# Mutating a nanobody against thioredoxin

The target was thioredoxin from *Callosobruchus maculatus*.

Target sequence: MVTPVKGKEELESHLRSAGKKLVVVEFYASWCHTCQKMGQKFEEVKNEFPDVIFLKVDVDENVELSQEYEITNMPTYILFKRNEVVGSFTGNKVETLSKLITQKLLGQN

Starting nanobody, numbered sequentially rather than by an antibody scheme: DVQLQESGGGLVQAGGSLRLSCAASGSFHSPGAFGWWRQAPGKEREFVARIVSGSHTKLADSVKGRFTISIDSAENTLALQMNRLKPEDTAVYYCFAGDGQMYWGQGTQVTVSS

Computed backbone of the complex, before any changes:
């Protein structure tokens, strides 16, 4: 199960403790139909990449985070490495998300 | 492209009522969610009420029994009936619509005096 995050401090704590691991954060809402479809596939992606940290943020409960990362469409996936944004993806194509994750694992340290 | 415009805000005595309206325009299909959020001075924006799929409503615990949310599908407008208002309800009220894409209105001020 992907770990839910509540608030900016909790997100930052996860990012700090991740060390060198890639962190993928899904921004979603329960009423978002596209998010529901991708959420099922997102769990499968998590199992595919056991060394990647997967988090999720409910925008209904985390308005400040959604504004900080300028989330205007969902689902949106923001990728972090060493506490820095290294990529993002908005949409429902799981293959595109998996490809992006693979690229960031293979790319710069 | 969707635009949301709130109206109906104002100053009201505690115990009074206000009705907020939100008109949606543009290329807008029935949203997955349509609703209201509010932000009081010095606080984070918080959820007030929403309708999902045009029929399933949810209200924040702090407003249950006092606020009612509805849609006028003929005019494509969202309404928030606010009864038994308290000073704690003072905030800017934002209309919201979403179906993956999120749209926010500019906000309307509601001030409840004691």
């Amino acid at each position: 199960m992907v770990t839910p995050v509540k608030g900016k401090e909790e997100l930052e704590s996860h990012l700090r403790s991740a060390g060198k691991k890639l962190v993928v954060v899904e921004f979603y809402a329960s009423w978002c139909h596209t998010c529901q479809k991708m959420g099922q596939k997102f769990e499968e992606v998590k199992n595919e990449f056991p060394d990647v940290i997967f988090l999720k943020v409910d925008v209904d409960e985390n308005v400040e985070l959604s504004q900080e990362y300028e989330i205007t469409n969902m689902p949106t996936y923001i990728l972090f490495k060493r506490n820095e944004v290294v990529g993002s993806f908005t949409g429902n194509k799981v293959e595109t998300l998996s490809k992006l994750i693979t690229q960031k694992l293979l790319g710069q340290n | 492209d969707v635009q949301l415009q709130e109206s109906g805000g104002g100053l009201v005595q505690a115990g009074g009522s206000l009705r907020l309206s939100c008109a949606a325009s543009g290329s807008f299909h029935s949203p997955g969610a349509f609703g209201w959020w509010r932000q009081a001075p010095g606080k984070e924006r918080e959820f007030v009420a929403r309708i999902v799929s045009g029929s399933h409503t949810k209200l924040a615990d702090s407003v249950k029994g006092r606020f009612t949310i509805s849609i006028d599908s003929a005019e494509n407008t969202l309404a928030l009936q606010m009864n038994r208002l308290k000073p704690e309800d003072t905030a800017v009220y934002y209309c919201f619509a979403g179906d993956g894409q999120m749209y926010w209105g500019q906000g309307t001020q509601v001030t409840v005096s004691s």

All structures and effects here came from a model's predictions of the interface, not from measurement.

## CDR3 and the base of CDR2

Step 1 changed phenylalanine 96 to glycine and glycine 100 to histidine, both in the binder's CDR3 loop. The starting design, which served as the current lead, had no reliable placement on the target, so neither residue had assignable contacts. The variant was predicted to bind less tightly than the lead. It also lacked a dependable pose, leaving the cause unclear.

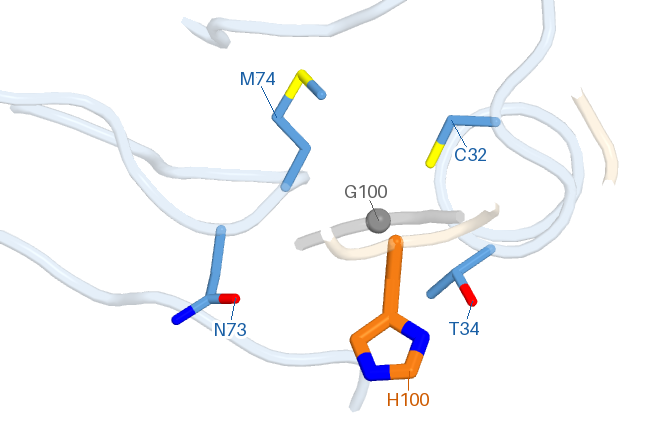
Glycine 100 to histidine beside target Cys32, Thr34, Asn73 and Met74, with the old side chain gray, the new one orange and target residues blue. Here and below, any dashes link polar atoms that lie close in one sampled model; the discussion ignores those that don't recur across predictions.

Step 2 changed glutamine 101 to asparagine and methionine 102 to asparagine, shortening two CDR3 side chains whose partners were unknown. The computed verdict on binding was unfavorable. No trustworthy pose emerged to explain it, and both mutations were dropped.

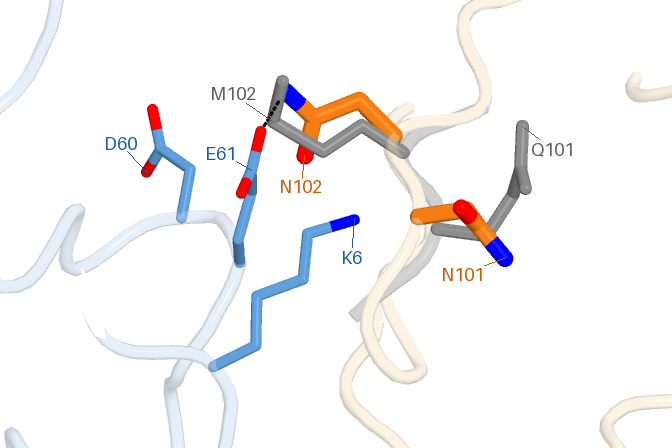
Glutamine 101 and methionine 102 to asparagine, with the old binder laid onto the new pose near target Lys6, Asp60 and Glu61.

Step 3 changed arginine 50 to histidine at the base of CDR2, again with no contacts to go on. The modelled complex seemed more loosely bound, so the starting design remained the lead. Histidine is shorter than arginine and usually uncharged, but the placement was too uncertain to show whether either difference mattered.

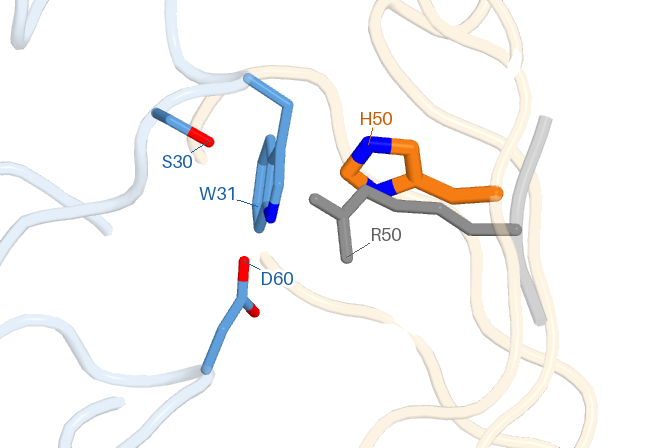
Arginine 50 to histidine, with target Ser30, Trp31 and Asp60.

Step 4 changed glycine 100 to serine, at a CDR3 position with no established partner. In the modelled complex, the variant bound more favorably than the current lead, and it took over that role.

A pose was now discernible, with the backbone of binder Ser100 hydrogen-bonded to the backbone of target Met74. Glycine can form the same bond, so serine may have helped by restricting the loop's flexibility while adding little bulk. The histidine of step 1 was no clean comparison, since it came with the loss of binder Phe96.

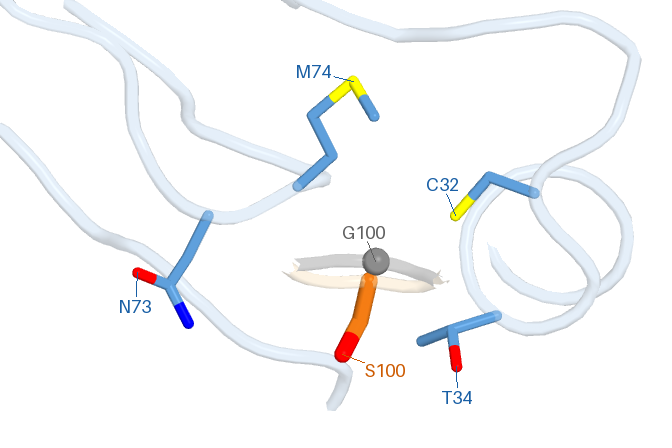
Glycine 100 to serine, with target Cys32, Thr34, Asn73 and Met74.

Step 5 changed aspartate 99 to alanine and methionine 102 to alanine. Binder Asp99 had only grazed target Trp31, Cys32, His33 and Met74. Binder Met102 had rested against target Ile71, Thr72 and Met74, sharing a backbone hydrogen bond with Thr72.

Relative to the current lead, the pair greatly weakened the predicted association and was discarded. The binder no longer had a reliable placement. Losing methionine's long, nonpolar side chain from that target loop was a plausible cause, although this step did not separate the two mutations.

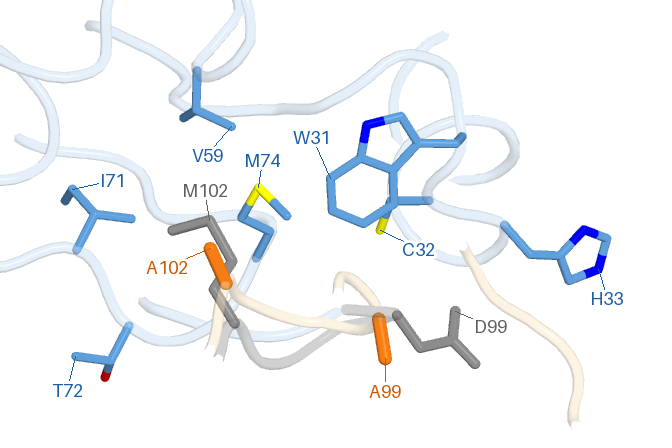
Aspartate 99 and methionine 102 to alanine, laid onto the earlier pose near target Trp31, Cys32, Ile71, Thr72 and Met74.

## CDR1 and the tip of CDR2

Step 6 changed glycine 32 to aspartate in CDR1 and serine 53 to aspartate in CDR2. Binder Gly32 had brushed target Trp31, while binder Ser53 had no consistent partner. Of the lead and the variant, the better predicted binder was the variant, by a wide margin. Both aspartates were carried forward with Ser100.

Binder Asp32 now lay against target Trp31, Cys32 and His33, hydrogen-bonding to both the backbone and side chain of His33. Binder Asp53 also hydrogen-bonded to that histidine, while framework Glu44 lost its contact with target Glu64. Carboxylates readily accept hydrogen bonds from backbone amides and histidine rings, which probably explained the gain, though neither mutation could be credited alone.

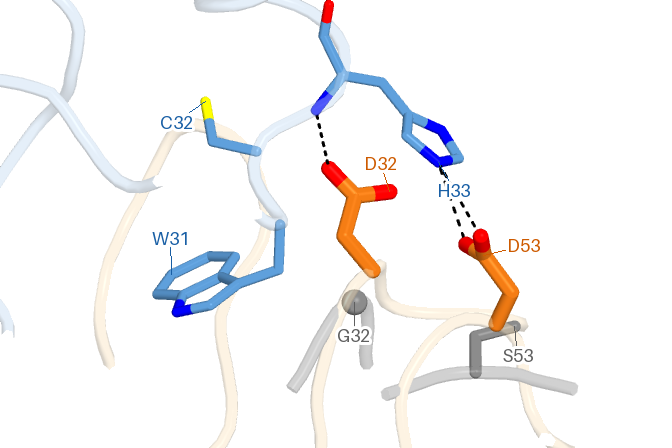
Glycine 32 and serine 53 to aspartate, with target Trp31, Cys32 and His33.

Step 7 changed histidine 29 to leucine, at a CDR1 position that made no lasting contact with the target. The variant was expected to bind about as well as the current lead and was not kept. Leucine found no partner either, suggesting that added hydrophobicity had nothing to act on here.

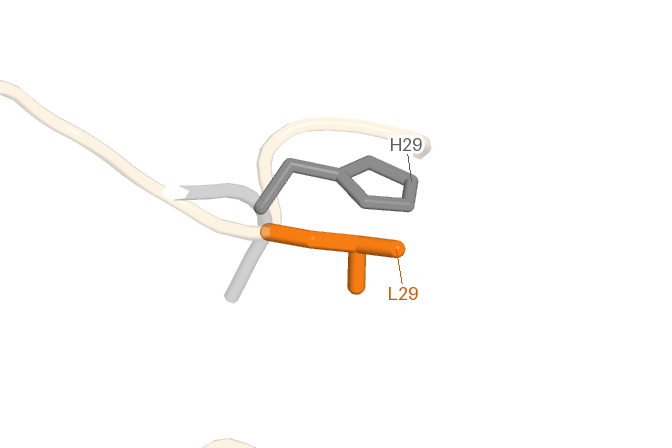
Histidine 29 to leucine, with no target residue close enough to be drawn.

## Along CDR2 and CDR3

Step 8 changed serine 55 to glycine in CDR2 and glutamine 101 to arginine in CDR3. Binder Ser55 had no regular contact with the target, whereas binder Gln101 leaned on target Asn73. The computed verdict was strongly unfavorable, and the lead stood.

Binder Arg101 still met target Asn73, and Gly55 gained no partner. Nearby, however, binder Asp53 lost its hydrogen bond to target His33 and merely lay against it. Glycine may have loosened CDR2 enough to misalign that bond, an indirect way for a residue to affect an interface.

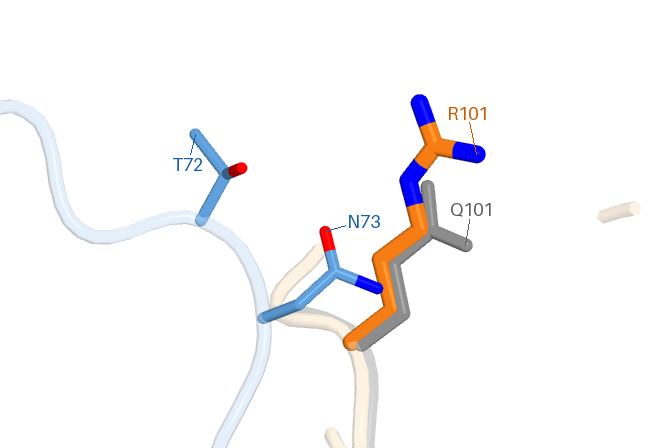
Glutamine 101 to arginine, with target Thr72 and Asn73.

Step 9 changed glycine 98 to glutamate and aspartate 99 to isoleucine. Both CDR3 residues had lightly touched target Trp31, and Asp99 also skimmed target Cys32 and Met74. The modelled complex seemed far more loosely bound, and the pair was rejected.

No dependable pose remained. Glutamate may have crowded the target's tryptophan or disallowed a backbone shape open to glycine, but the branched isoleucine could also have disturbed the loop.

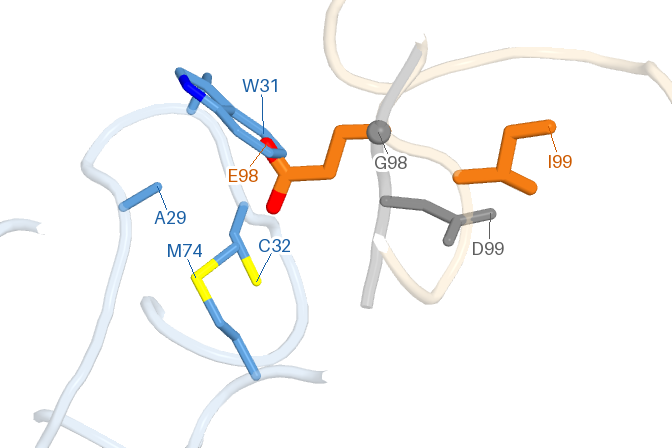
Glycine 98 to glutamate and aspartate 99 to isoleucine, laid onto the earlier pose near target Ala29, Trp31, Cys32 and Met74.

Step 10 changed aspartate 99 to alanine and glutamine 101 to arginine. The aspartate had made glancing contact with target Trp31, Cys32 and Met74, and the glutamine had lain against target Asn73. In the modelled complex, the variant bound about as favorably as the current lead, which stayed in place.

Both new residues kept those contacts. The charge of binder Asp99 therefore seemed dispensable, pointing to Met102 as the likelier loss in step 5, although that step used an earlier lead.

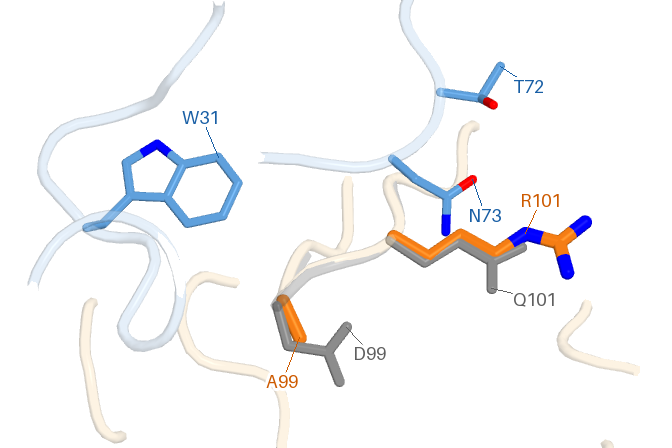
Aspartate 99 to alanine and glutamine 101 to arginine, with target Trp31, Thr72 and Asn73.

## The surface facing target Trp31

Step 11 changed valine 52 to phenylalanine in CDR2, where the valine had nestled against target Trp31. Relative to the current lead, the mutation sharply weakened the predicted association and was dropped. Binder Phe52 held no stable contact with the target. Aromatic rings often pair well with tryptophan, but this one was probably too large for the space that valine filled.

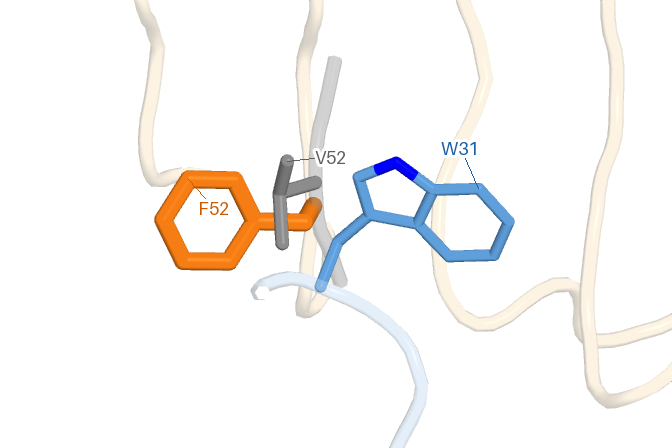
Valine 52 to phenylalanine, with target Trp31.

Step 12 changed valine 52 to tyrosine and glutamine 101 to arginine, whose partners had been target Trp31 and Asn73, respectively. Of the two designs, the current lead was by far the better predicted binder. Both new side chains still touched the same partners, so the contacts did not explain the drop. Tyrosine's bulk was the likelier cause, given the result with phenylalanine.

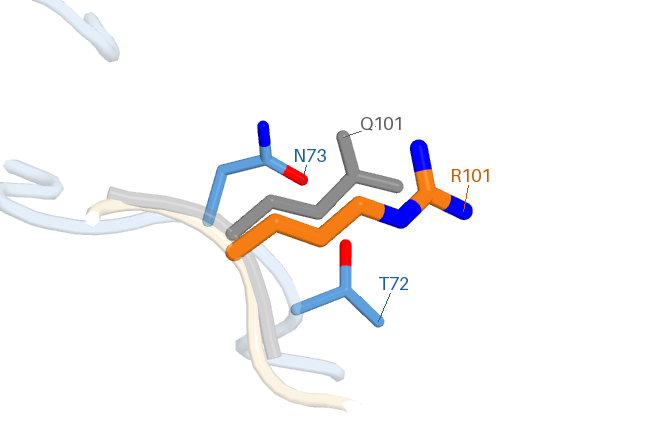
Glutamine 101 to arginine, beside target Thr72 and Asn73.

Step 13 changed arginine 50 to serine and glycine 98 to serine. Binder Arg50 had lain against target Trp31 and formed a salt bridge with target Asp60, while binder Gly98 just reached Trp31. The variant was predicted to bind much less tightly than the current lead and was set aside.

Its placement became uncertain. Serine has neither arginine's reach nor its charge, so it probably could not replace either interaction, in keeping with the histidine result in step 3. A side chain at position 98 may also have contributed, as in step 9.

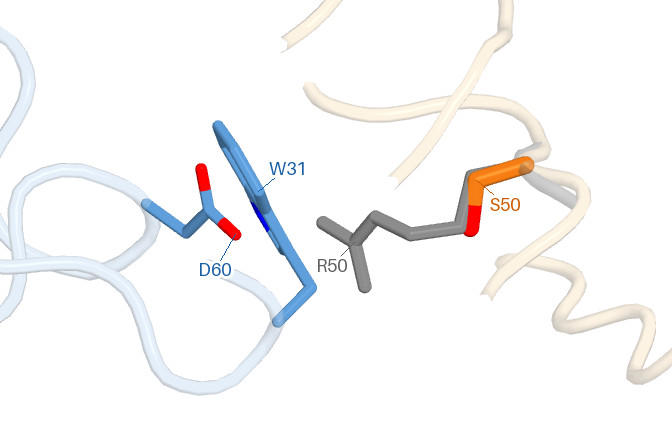
Arginine 50 to serine, laid onto the earlier pose near target Trp31 and Asp60.

## CDR2 and CDR3 side chains

Step 14 changed threonine 57 to isoleucine and aspartate 99 to alanine. Binder Thr57, in CDR2, had no persistent partner, and binder Asp99 grazed target Trp31, Cys32 and Met74. The computed verdict was neutral, leaving the lead unchanged. The isoleucine picked up no contact and the alanine kept the same faint ones, so neither original side chain appeared to contribute much.

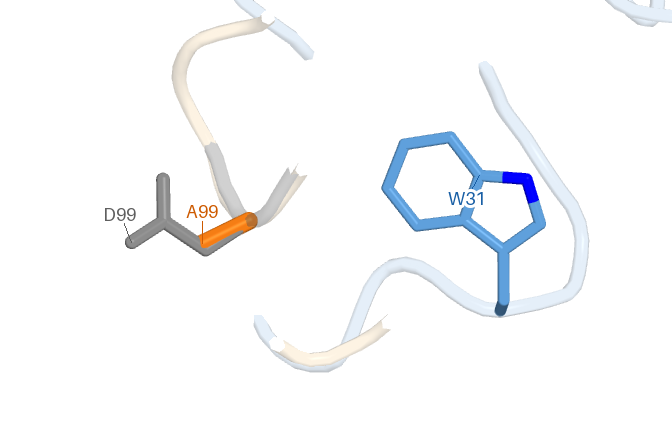
Aspartate 99 to alanine, with target Trp31.

Step 15 changed only glutamine 101 to arginine, at the position resting on target Asn73. The modelled complex seemed about as tightly bound, and the mutation was not adopted. Arginine preserved the contact, suggesting that either long, polar side chain would serve. By implication, the drop in step 8 probably came from serine 55 to glycine.

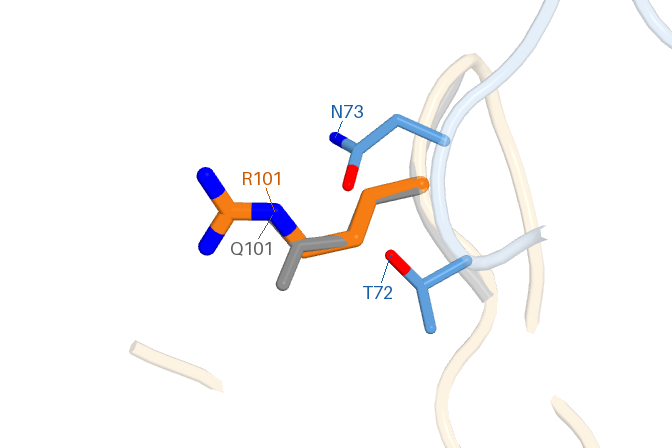
Glutamine 101 to arginine, near target Thr72 and Asn73.

Step 16 changed histidine 56 to alanine along with glutamine 101 to arginine. Binder His56, in CDR2, had no sustained target contact, and binder Gln101 touched target Asn73. In the modelled complex, the variant bound about as favorably as the current lead, which was retained. Contacts at both positions were unchanged, so the histidine ring seemed unnecessary.

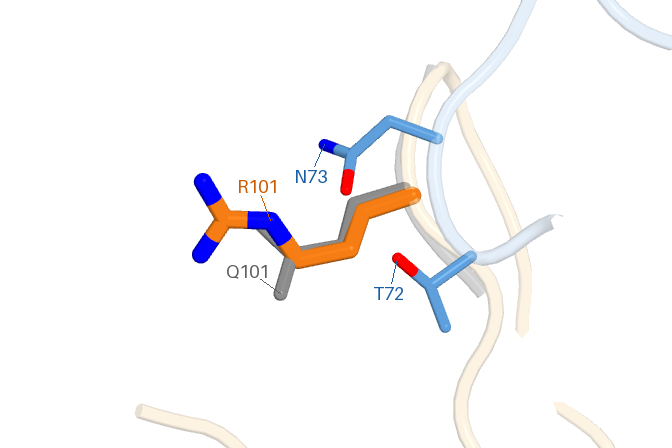
Glutamine 101 to arginine, shown with target Thr72 and Asn73.

Step 17 changed valine 52 to tyrosine alone, replacing a side chain that sat against target Trp31. Relative to the current lead, this greatly weakened the predicted association. Binder Tyr52 made no consistent target contact here, although it had reached Trp31 in step 12. Aromatic residues thus fared poorly with or without that contact, which suggested a problem of size and shape.

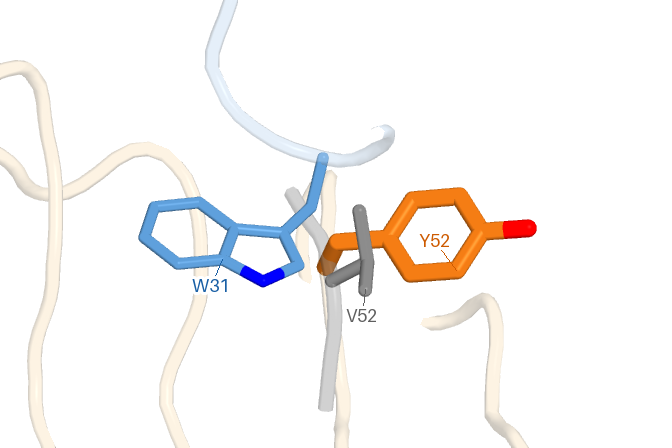
Valine 52 to tyrosine, with target Trp31.

## The whole interface

The best design was the lead from step 6, carrying glycine 32 to aspartate, serine 53 to aspartate and glycine 100 to serine. It was predicted to bind far better than the starting nanobody, with moderate confidence in the modelled interface.

Final sequence: DVQLQESGGGLVQAGGSLRLSCAASGSFHSPDAFGWWRQAPGKEREFVARIVDGSHTKLADSVKGRFTISIDSAENTLALQMNRLKPEDTAVYYCFAGDSQMYWGQGTQVTVSS

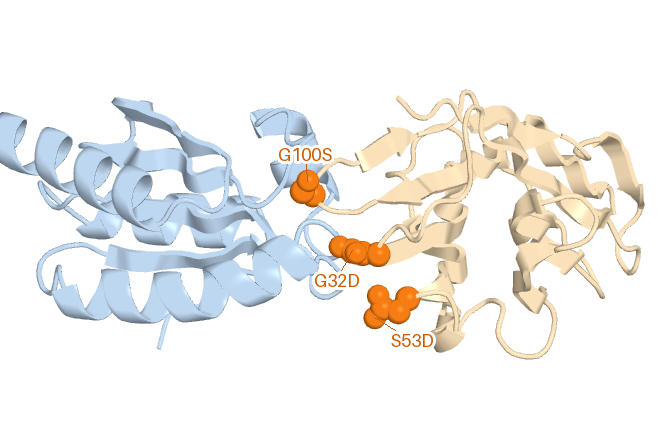
The final complex, with the target pale blue, the binder pale orange and side chains that differ from the start as orange spheres.

The predictions favored a binder that engaged two target loops, Trp31 to His33 and Ile71 to Met74. At the first, binder Asp32, Ala33, Arg50, Val52 and Phe96 gathered around target Trp31. Position 52 suited a compact nonpolar side chain, and position 50 a long, positive one that also reached target Asp60. Hydrogen-bond acceptors at binder positions 32 and 53, tested only together, suited target His33.

At the second loop, the predictions favored backbone pairing, from binder Ser100 to target Met74 and from binder Met102 to target Thr72. This went with a small serine at 100, glutamine or arginine at 101, and probably a long nonpolar side chain at 102. In the binder's framework, Trp37 touched target Asp60 and Val63, and Glu44 touched target Val63, but neither position was tested.

The replacements tried at binder positions 29, 56 and 57, like alanine at 99, made little predicted difference. The predictions argued against aromatic rings at 52 and against shortening Arg50. Less directly, through paired mutations, they also discouraged glycine at 55, a side chain at 98, and the loss of Phe96 or Met102.